A tyrosine juts from a helix of the target, a DUF1871 domain-containing protein from Eubacteriales, amid small alanines and acidic side chains. Beside it lie an exposed loop and a hydrophobic patch.

Target sequence: MDDRYFRIVDRCLLDWDVMQLFPGAPQDEYEAEAYAIAARLPDCRCESDVQQCLYEVFAAAFGELAPERDACKKTAERIWAEIKA

The binder is an antibody Fv, with heavy (HC) and light (LC) chains.

Starting sequences: VH: EVQLQESGPSLVKPSQTLSLTCSVTGDSDPDSSISWIRKFPGNKLEYMGYIITLGGVLYHPSLKSRISITRDTSKNQYYLQLNSVTTEDTATYYCARRNLPYWGQGTSVTVSS VL: DIVLTQSPATLSVTPGDSVSLSCRASQSIDLIIHWYQQKSHESPRLLIKYTTILISGIPSRFSGSGSGTDFTLSINSVETEDFGMYFCQQVWRAPKTFGGGTKLEIK

Structure prediction before any mutation:
């Protein structure tokens, strides 16, 4: 596991807060999703791959409550830009 | 330190509704997701479902027709309602945070005539 | 549902032995598995999160490994306080599921 990838994803998910859990939730509320996404990032070749990864991880974790794929686009772009910086 | 405590009846008759309360203390803003888990005789654990901050719920498919998880935001309490219970619902019931190690102590419920 | 199969169901050991407890998933769960210990009349206690990360306060004799579908909890030199039930939990896909458990008992 790349700790840098985890830290980038975790911060982006906290800022995004797509499930609207903050400010009430503990800071590690998205930790499982961040680990799952970070583990897949080495296999991503473009922003669209990251977008699909976000979508699949949140769909797996939150089921019918999860965001649609289009809602993941901006956060995917941010993650991709930060891992390439 | 966050603490969760389950409360409710220890004995429920078949066909009745099981109602349990989870009280959360020690967290100044405990809006995180709360889960209900049960442990059957024989040590089998089942994740029943959870409720997130805005009231959305996700239930185990096998329970969806008879389970309700709700919250009273003013009391920092979470509720499990399980309708039409049978002896197979006899278990120890726990509330827990969705992604954290904090579990309640558990409450033992027997469903018996 | 993702089924987790734990083996063996019971493991009888003498204090000082080193042991490995297996958890096999019916489909890939990446690295998103937790290990719990539960003693009689107690709530489950989280030992390892995300396959390998030891929880603060848990002795370093506990370790976790694996990926995909095959996961292992290892205890190096079992102590008398370690006897009890051990459960794996996948937190990758709803509904979250637990393994059937392994009972670690004194020989």
């Amino acid at each position: 596991m790349d700790d840098r990838y985890f830290r980038i994803v975790d911060r982006c998910l906290l800022d995004w807060d797509v499930m609207q859990l903050f400010p009430g939730a503990p800071q590690d509320e998205y930790e499982a999703e961040a680990y799952a996404i970070a583990a897949r990032l080495p296999d991503c070749r473009c922003e669209s791959d990251v977008q699909q990864c976000l979508y699949e991880v949140f769909a797996a974790a939150f089921g019918e409550l999860a965001p649609e794929r289009d809602a993941c686009k901006k956060t995917a772009e941010r993650i991709w830009a930060e891992i390439k910086a | 330190e966050v603490q969760l405590q389950e409360s409710g009846p220890s004995l429920v008759k078949p066909s009745q509704t099981l109602s349990l309360t989870c009280s959360v203390t020690g967290d100044s803003d405990p809006d995180s997701s709360i889960s209900w888990i049960r442990k059957f005789p024989g040590n089998k654990l089942e994740y029943m479902g959870y409720i997130i901050t805005l009231g959305g719920v996700l239930y185990h498919p096998s329970l969806k027709s008879r389970i309700s998880i709700t919250r009273d935001t003013s009391k920092n309490q979470y509720y499990l309602q399980l309708n039409s219970v049978t002896t197979e619902d006899t278990a120890t019931y726990y509330c827990a945070r969705r992604n954290l190690p904090y579990w309640g102590q558990g409450t033992s419920v027997t469903v018996s005539s | 549902d993702i089924v987790l199969t734990q083996s063996p169901a019971t493991l009888s050991v003498t204090p000082g032995d080193s042991v490995s407890l297996s958890c096999r998933a019916s489909q890939s769960i990446d690295l998103i598995i937790h290990w719990y210990q539960q003693k009689s009349h107690e709530s489950p206690r989280l030992l390892i999160k995300y396959t390998t990360i030891l929880i603060s306060g848990i002795p370093s004799r506990f370790s976790g490994s694996g990926s995909g579908t095959d996961f292992t909890l290892s205890i190096n030199s079992v102590e008398t306080e370690d006897f009890g039930m051990y459960f794996c939990q996948q937190v990758w896909r709803a509904p979250k599921t637990f393994g059937g458990g392994t009972k670690l008992e004194i020989k």

All structures and binding changes here are computational predictions, not measurements. Numbering runs sequentially along each chain, and residues without HC or LC belong to the target. Each trial mutates the baseline, the best design so far.

The first trial combines HC D31Q with LC I32A, and the variant is predicted to bind less tightly than the baseline. HC Gln31 settles against Gly24 in the target's loop, but LC Ala32 cannot reach Tyr35 and Ala36 as isoleucine does. That lost packing may outweigh the gain.

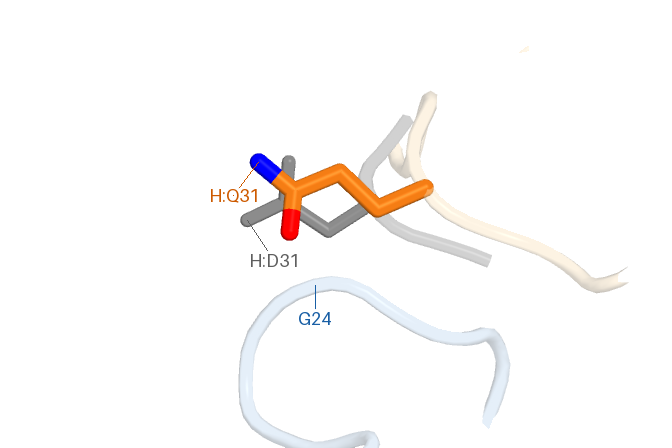
HC D31Q beside Gly24, with the old side chain gray, the new one orange and target residues blue. Only one of the repeated predictions is pictured each time, with dashes for its possible hydrogen bonds; the discussion ignores those that don't recur across predictions.

With HC D29Y and T53G, predicted affinity improves. In CDR-H1, aspartate touches only Gly24, whereas the tyrosine ring covers Gly24, Ala25 and Pro26, a surface with little charge to satisfy. HC Gly53 gives up most of threonine's contact with Leu21. The ring is the likelier contributor, and both mutations enter the baseline.

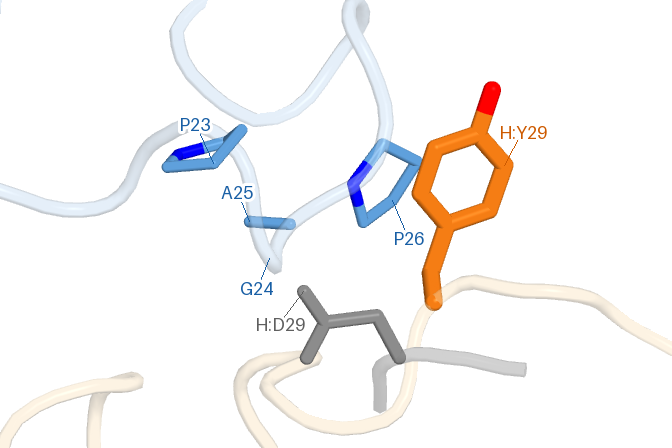
HC D29Y with Pro23, Gly24, Ala25 and Pro26.

LC I32L, in CDR-L1, is a predicted gain for binding and is kept. Leucine retains Ala36 but loses Tyr35, while HC Asn99 picks up packing on Glu29. These contacts do not readily explain the improvement.

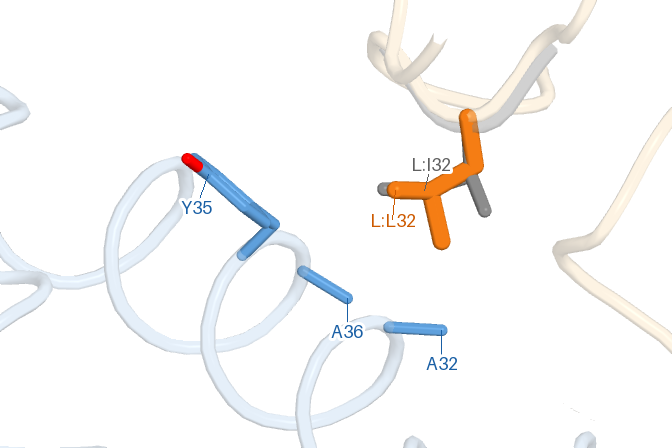
LC I32L with target Ala32, Tyr35 and Ala36.

LC Y50A yields a far looser binder in the model. This CDR-L2 tyrosine packs on Glu31, Ala32 and Tyr35, and hydrogen-bonds to Glu31 and the Ala32 backbone. Alanine keeps only the Tyr35 contact. Because the mutation is isolated, it shows how much the design depends on this side chain.

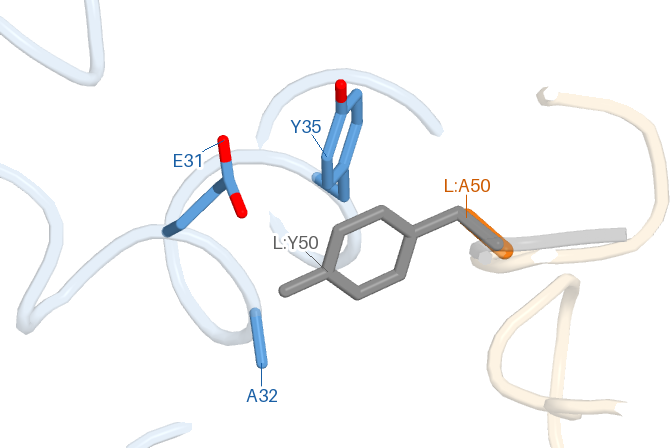
LC Y50A with Glu31, Ala32 and Tyr35.

HC Y29G, Y50S and N99D together probably lose affinity, by the calculation. Glycine uncovers the loop, and serine drops the hydrogen bond to the Ala61 backbone. In CDR-H3, aspartate replaces an asparagine bonded to the Glu29 backbone and brings negative charge near Glu33, where repulsion is likely.

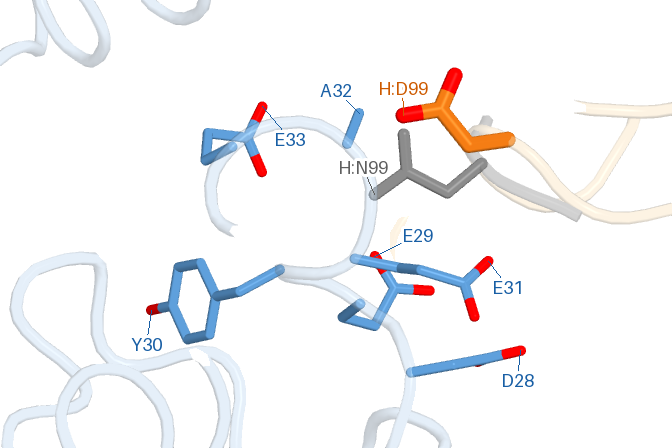
HC N99D with the target stretch from Asp28 to Glu33.

The variant carrying HC D31V, HC L100K and LC Y50M is expected to bind more weakly than the baseline. HC Lys100 turns packing on Asp28 into a salt bridge, but HC Val31 loses a backbone hydrogen bond to Gly24. Methionine still packs on Ala32 and Tyr35, without the tyrosine's hydrogen bonds. The new charge pair apparently cannot cover these losses.

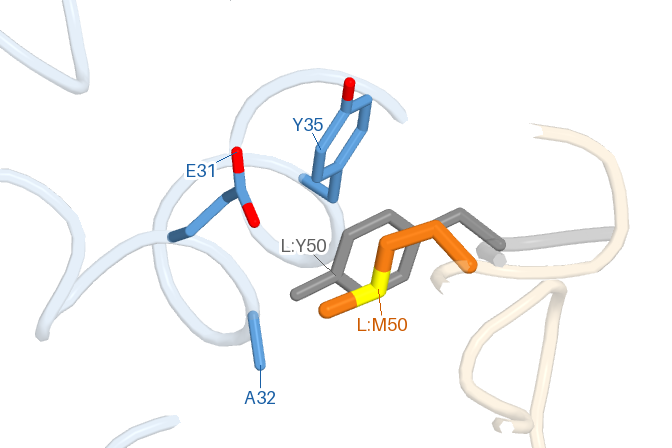
LC Y50M with Glu31, Ala32 and Tyr35.

Taken together, HC Y29I, HC S32I and LC K49Y are predicted to bind much less tightly. HC Ile32 gains packing on Pro26, but HC Ile29 makes no lasting contact with the loop. The framework residue LC Lys49 loses its salt bridge to Glu31, and neighboring LC Tyr50 also lets go of that glutamate. Two separate regions thus suffer at once.

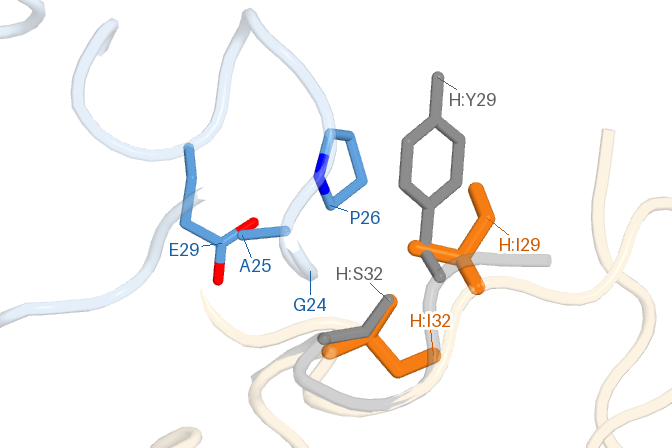
HC Y29I and S32I with Gly24, Ala25, Pro26 and Glu29.

With HC V57E and LC L32W, computed affinity falls sharply. HC position 57 only grazes Leu65 before and after. Tryptophan extends the packing from Ala36 to Arg40, yet LC Tyr50 loses its hydrogen bond to Glu31. The bulky ring may disturb how the light chain sits on the helix.

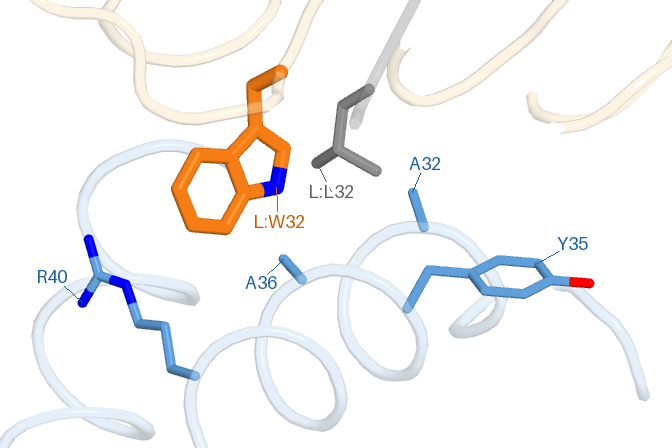
LC L32W with Ala32, Tyr35, Ala36 and Arg40.

HC P30R, D31N and Y50Q amount to a predicted gain, and all are carried forward. Unlike proline, HC Arg30 has a backbone NH, and it forms a main-chain hydrogen bond with Gly24. HC Asn31 keeps aspartate's Gly24 contacts and adds a bond to the Leu21 backbone, as suits an amide that can donate hydrogen bonds. HC Gln50 gives up the Ala61 bond, so better pairing with the loop plausibly explains the result.

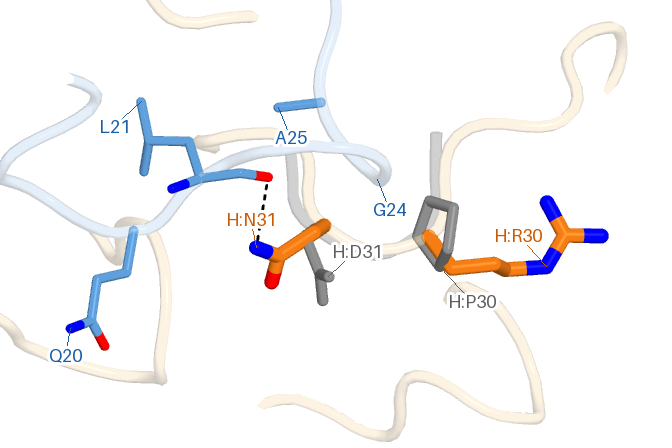
HC D31N and P30R with Gln20, Leu21, Gly24 and Ala25.

Applying HC L54I, L58R and L100I yields a looser binder in the prediction. The isoleucines, branched closer to the backbone, largely lose the leucines' packing on Gln20 and Asp28, respectively. HC Arg58 trades hydrophobic contact with Phe62 and Leu65 for a hydrogen bond to the Phe62 backbone, seemingly a poor exchange.

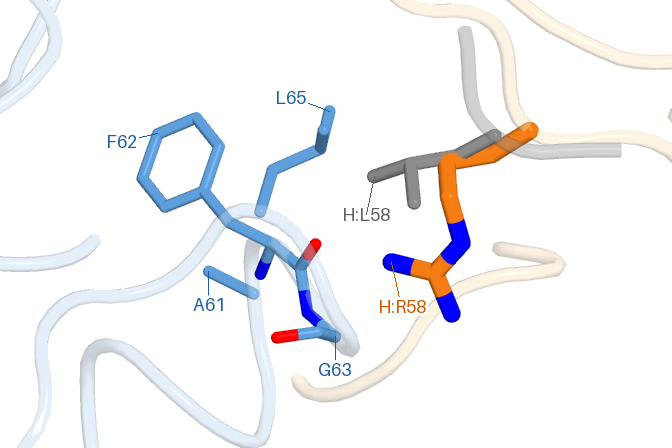
HC L58R with Ala61, Phe62, Gly63 and Leu65.

For HC Y29F, S32G and N99R, the model points to a probable loss in affinity. Phenylalanine preserves the ring's contacts, and HC position 32 remains peripheral. HC Arg99 forms a salt bridge with Asp28 but abandons asparagine's hydrogen bonds to the Asp28 and Glu29 backbone. Complementary charge may be no substitute for that close fit.

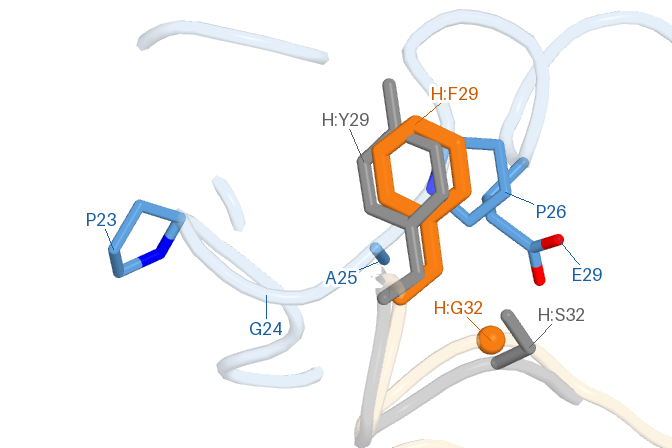
HC Y29F and S32G with Pro23, Gly24, Ala25, Pro26 and Glu29.

The HC Y29G, N31Y and L58Q variant is expected to show much weaker binding. Glycine again removes the ring from the loop, and HC Tyr31 loses the hydrogen bonds to Leu21 and Gly24. HC Gln58 packs on Phe62 and bonds to its backbone, but leaves Leu65. Losing both holds on the loop probably accounts for much of the drop.

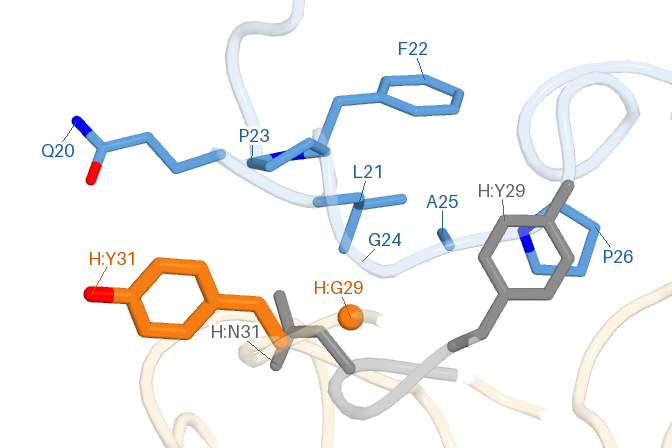
HC N31Y and Y29G with the target loop from Gln20 to Pro26.

With HC Y29F, HC L54N and LC D30L, the antibody is predicted to bind more tightly, and all three join the baseline. Phenylalanine covers the same loop residues, suggesting that the hydroxyl is dispensable. HC Asn54 exchanges packing on Gln20 for a hydrogen bond to the Met19 backbone. LC Leu30 replaces a salt bridge to Arg40 with packing on Ala36 and Arg40, whose long side chain offers nonpolar surface. No single mutation can be credited.

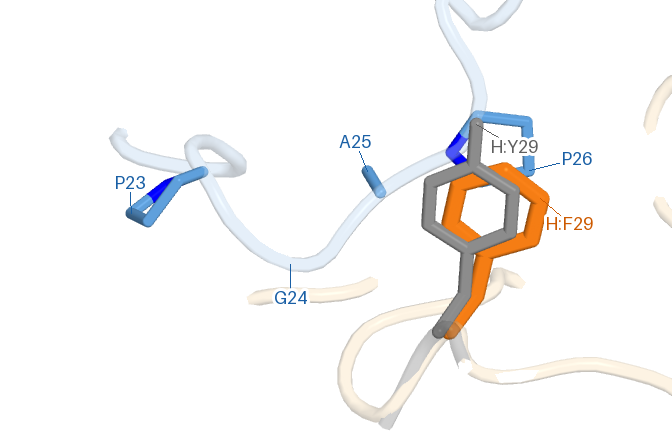
HC Y29F with Pro23, Gly24, Ala25 and Pro26.

With LC L30A, Y50V and R93M, predicted affinity diminishes. Alanine falls short of Ala36 and Arg40, and valine keeps only the Tyr35 contact. Methionine packs on Ala60 just as arginine does, so the two shortened side chains are the likelier causes.

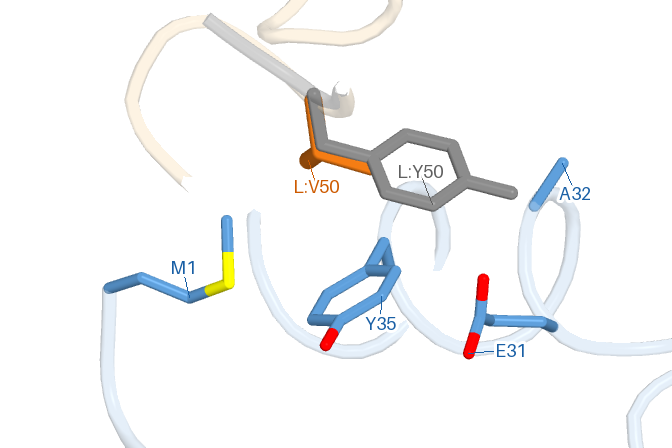
LC Y50V with Met1, Glu31, Ala32 and Tyr35.

LC R93K makes essentially no difference to modelled binding, and the baseline stands. Both residues pack on Ala60 from CDR-L3, suggesting that the contact needs a hydrocarbon stem more than a particular charged tip.

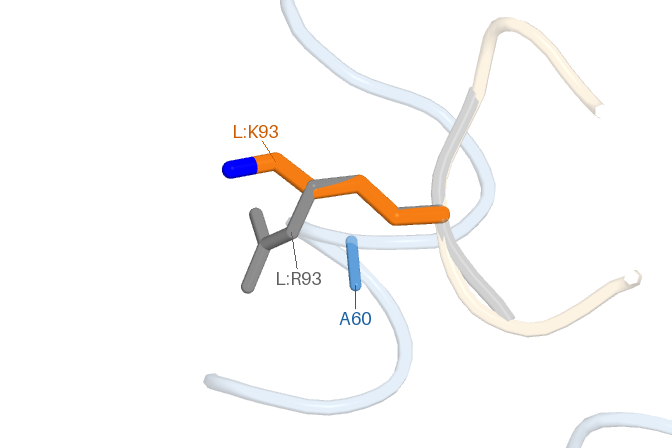
LC R93K beside Ala60.

HC I52N with L58F yields a looser binder in the calculation. Both original CDR-H2 residues pack on Phe62 and Leu65. Polar asparagine only brushes them, and phenylalanine makes no stable contact, which suggests that this patch selects for shape as well as hydrophobicity.

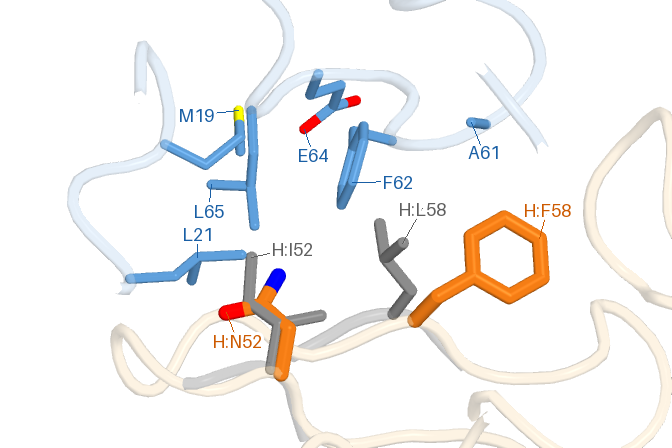
HC I52N and L58F with Met19, Leu21, Ala61, Phe62, Glu64 and Leu65.

HC I52A, HC V57D and LC Y50L probably cost affinity, according to the model. Alanine withdraws from the Phe62 patch, while HC position 57 stays marginal. Leucine reproduces the tyrosine's packing on Glu31, Ala32 and Tyr35 but not its hydrogen bonds, consistent with a need for more than bulk there.

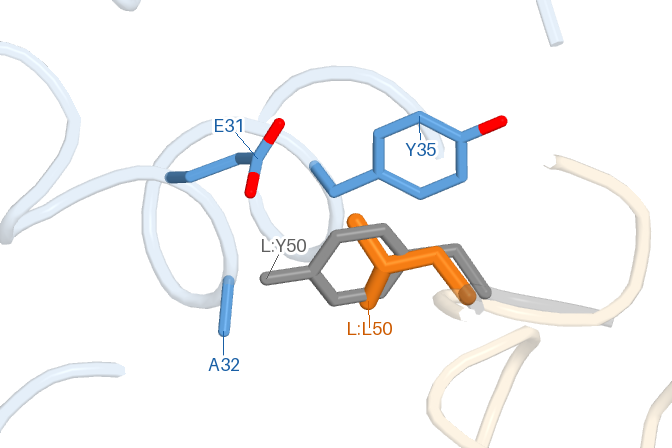
LC Y50L with Glu31, Ala32 and Tyr35.

The best design overall carries HC D29F, P30R, D31N, Y50Q, T53G and L54N, with LC D30L and I32L. It is predicted to bind far better than the starting antibody, and its modelled interface is confident.

Final sequences: VH: EVQLQESGPSLVKPSQTLSLTCSVTGDSFRNSSISWIRKFPGNKLEYMGQIIGNGGVLYHPSLKSRISITRDTSKNQYYLQLNSVTTEDTATYYCARRNLPYWGQGTSVTVSS VL: DIVLTQSPATLSVTPGDSVSLSCRASQSILLLIHWYQQKSHESPRLLIKYTTILISGIPSRFSGSGSGTDFTLSINSVETEDFGMYFCQQVWRAPKTFGGGTKLEIK

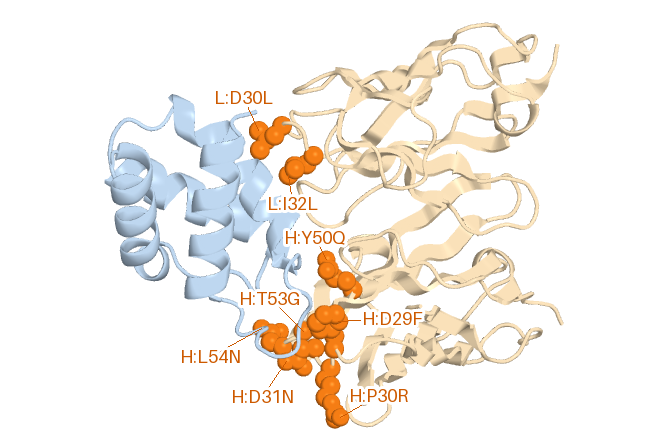
The final complex, with the target pale blue, the binder pale orange and side chains that differ from the start as orange spheres.

On the target's helix, the predictions favor tyrosine at LC 50, combining packing with hydrogen bonds at Glu31 and Ala32, and lysine beside it at LC 49. Leucines at LC 30 and 32 suit the surface around Ala36, and LC 93 accepts arginine or lysine. Along the loop from Met19 to Pro26, they favor an aromatic ring at HC 29 and backbone hydrogen bonds from HC Arg30, Asn31 and Asn54. HC Ile52 and Leu58 supply aliphatic packing on Phe62 and Leu65, while HC Arg98 and Asn99 meet the acidic stretch from Asp28 to Glu33.

The changes to avoid are replacing LC Tyr50 and, on the evidence of combined mutations, removing the HC 29 ring, putting alanine or tryptophan at LC 32, placing an acid near Glu33, or trading close packing and backbone hydrogen bonds for a new charged side chain.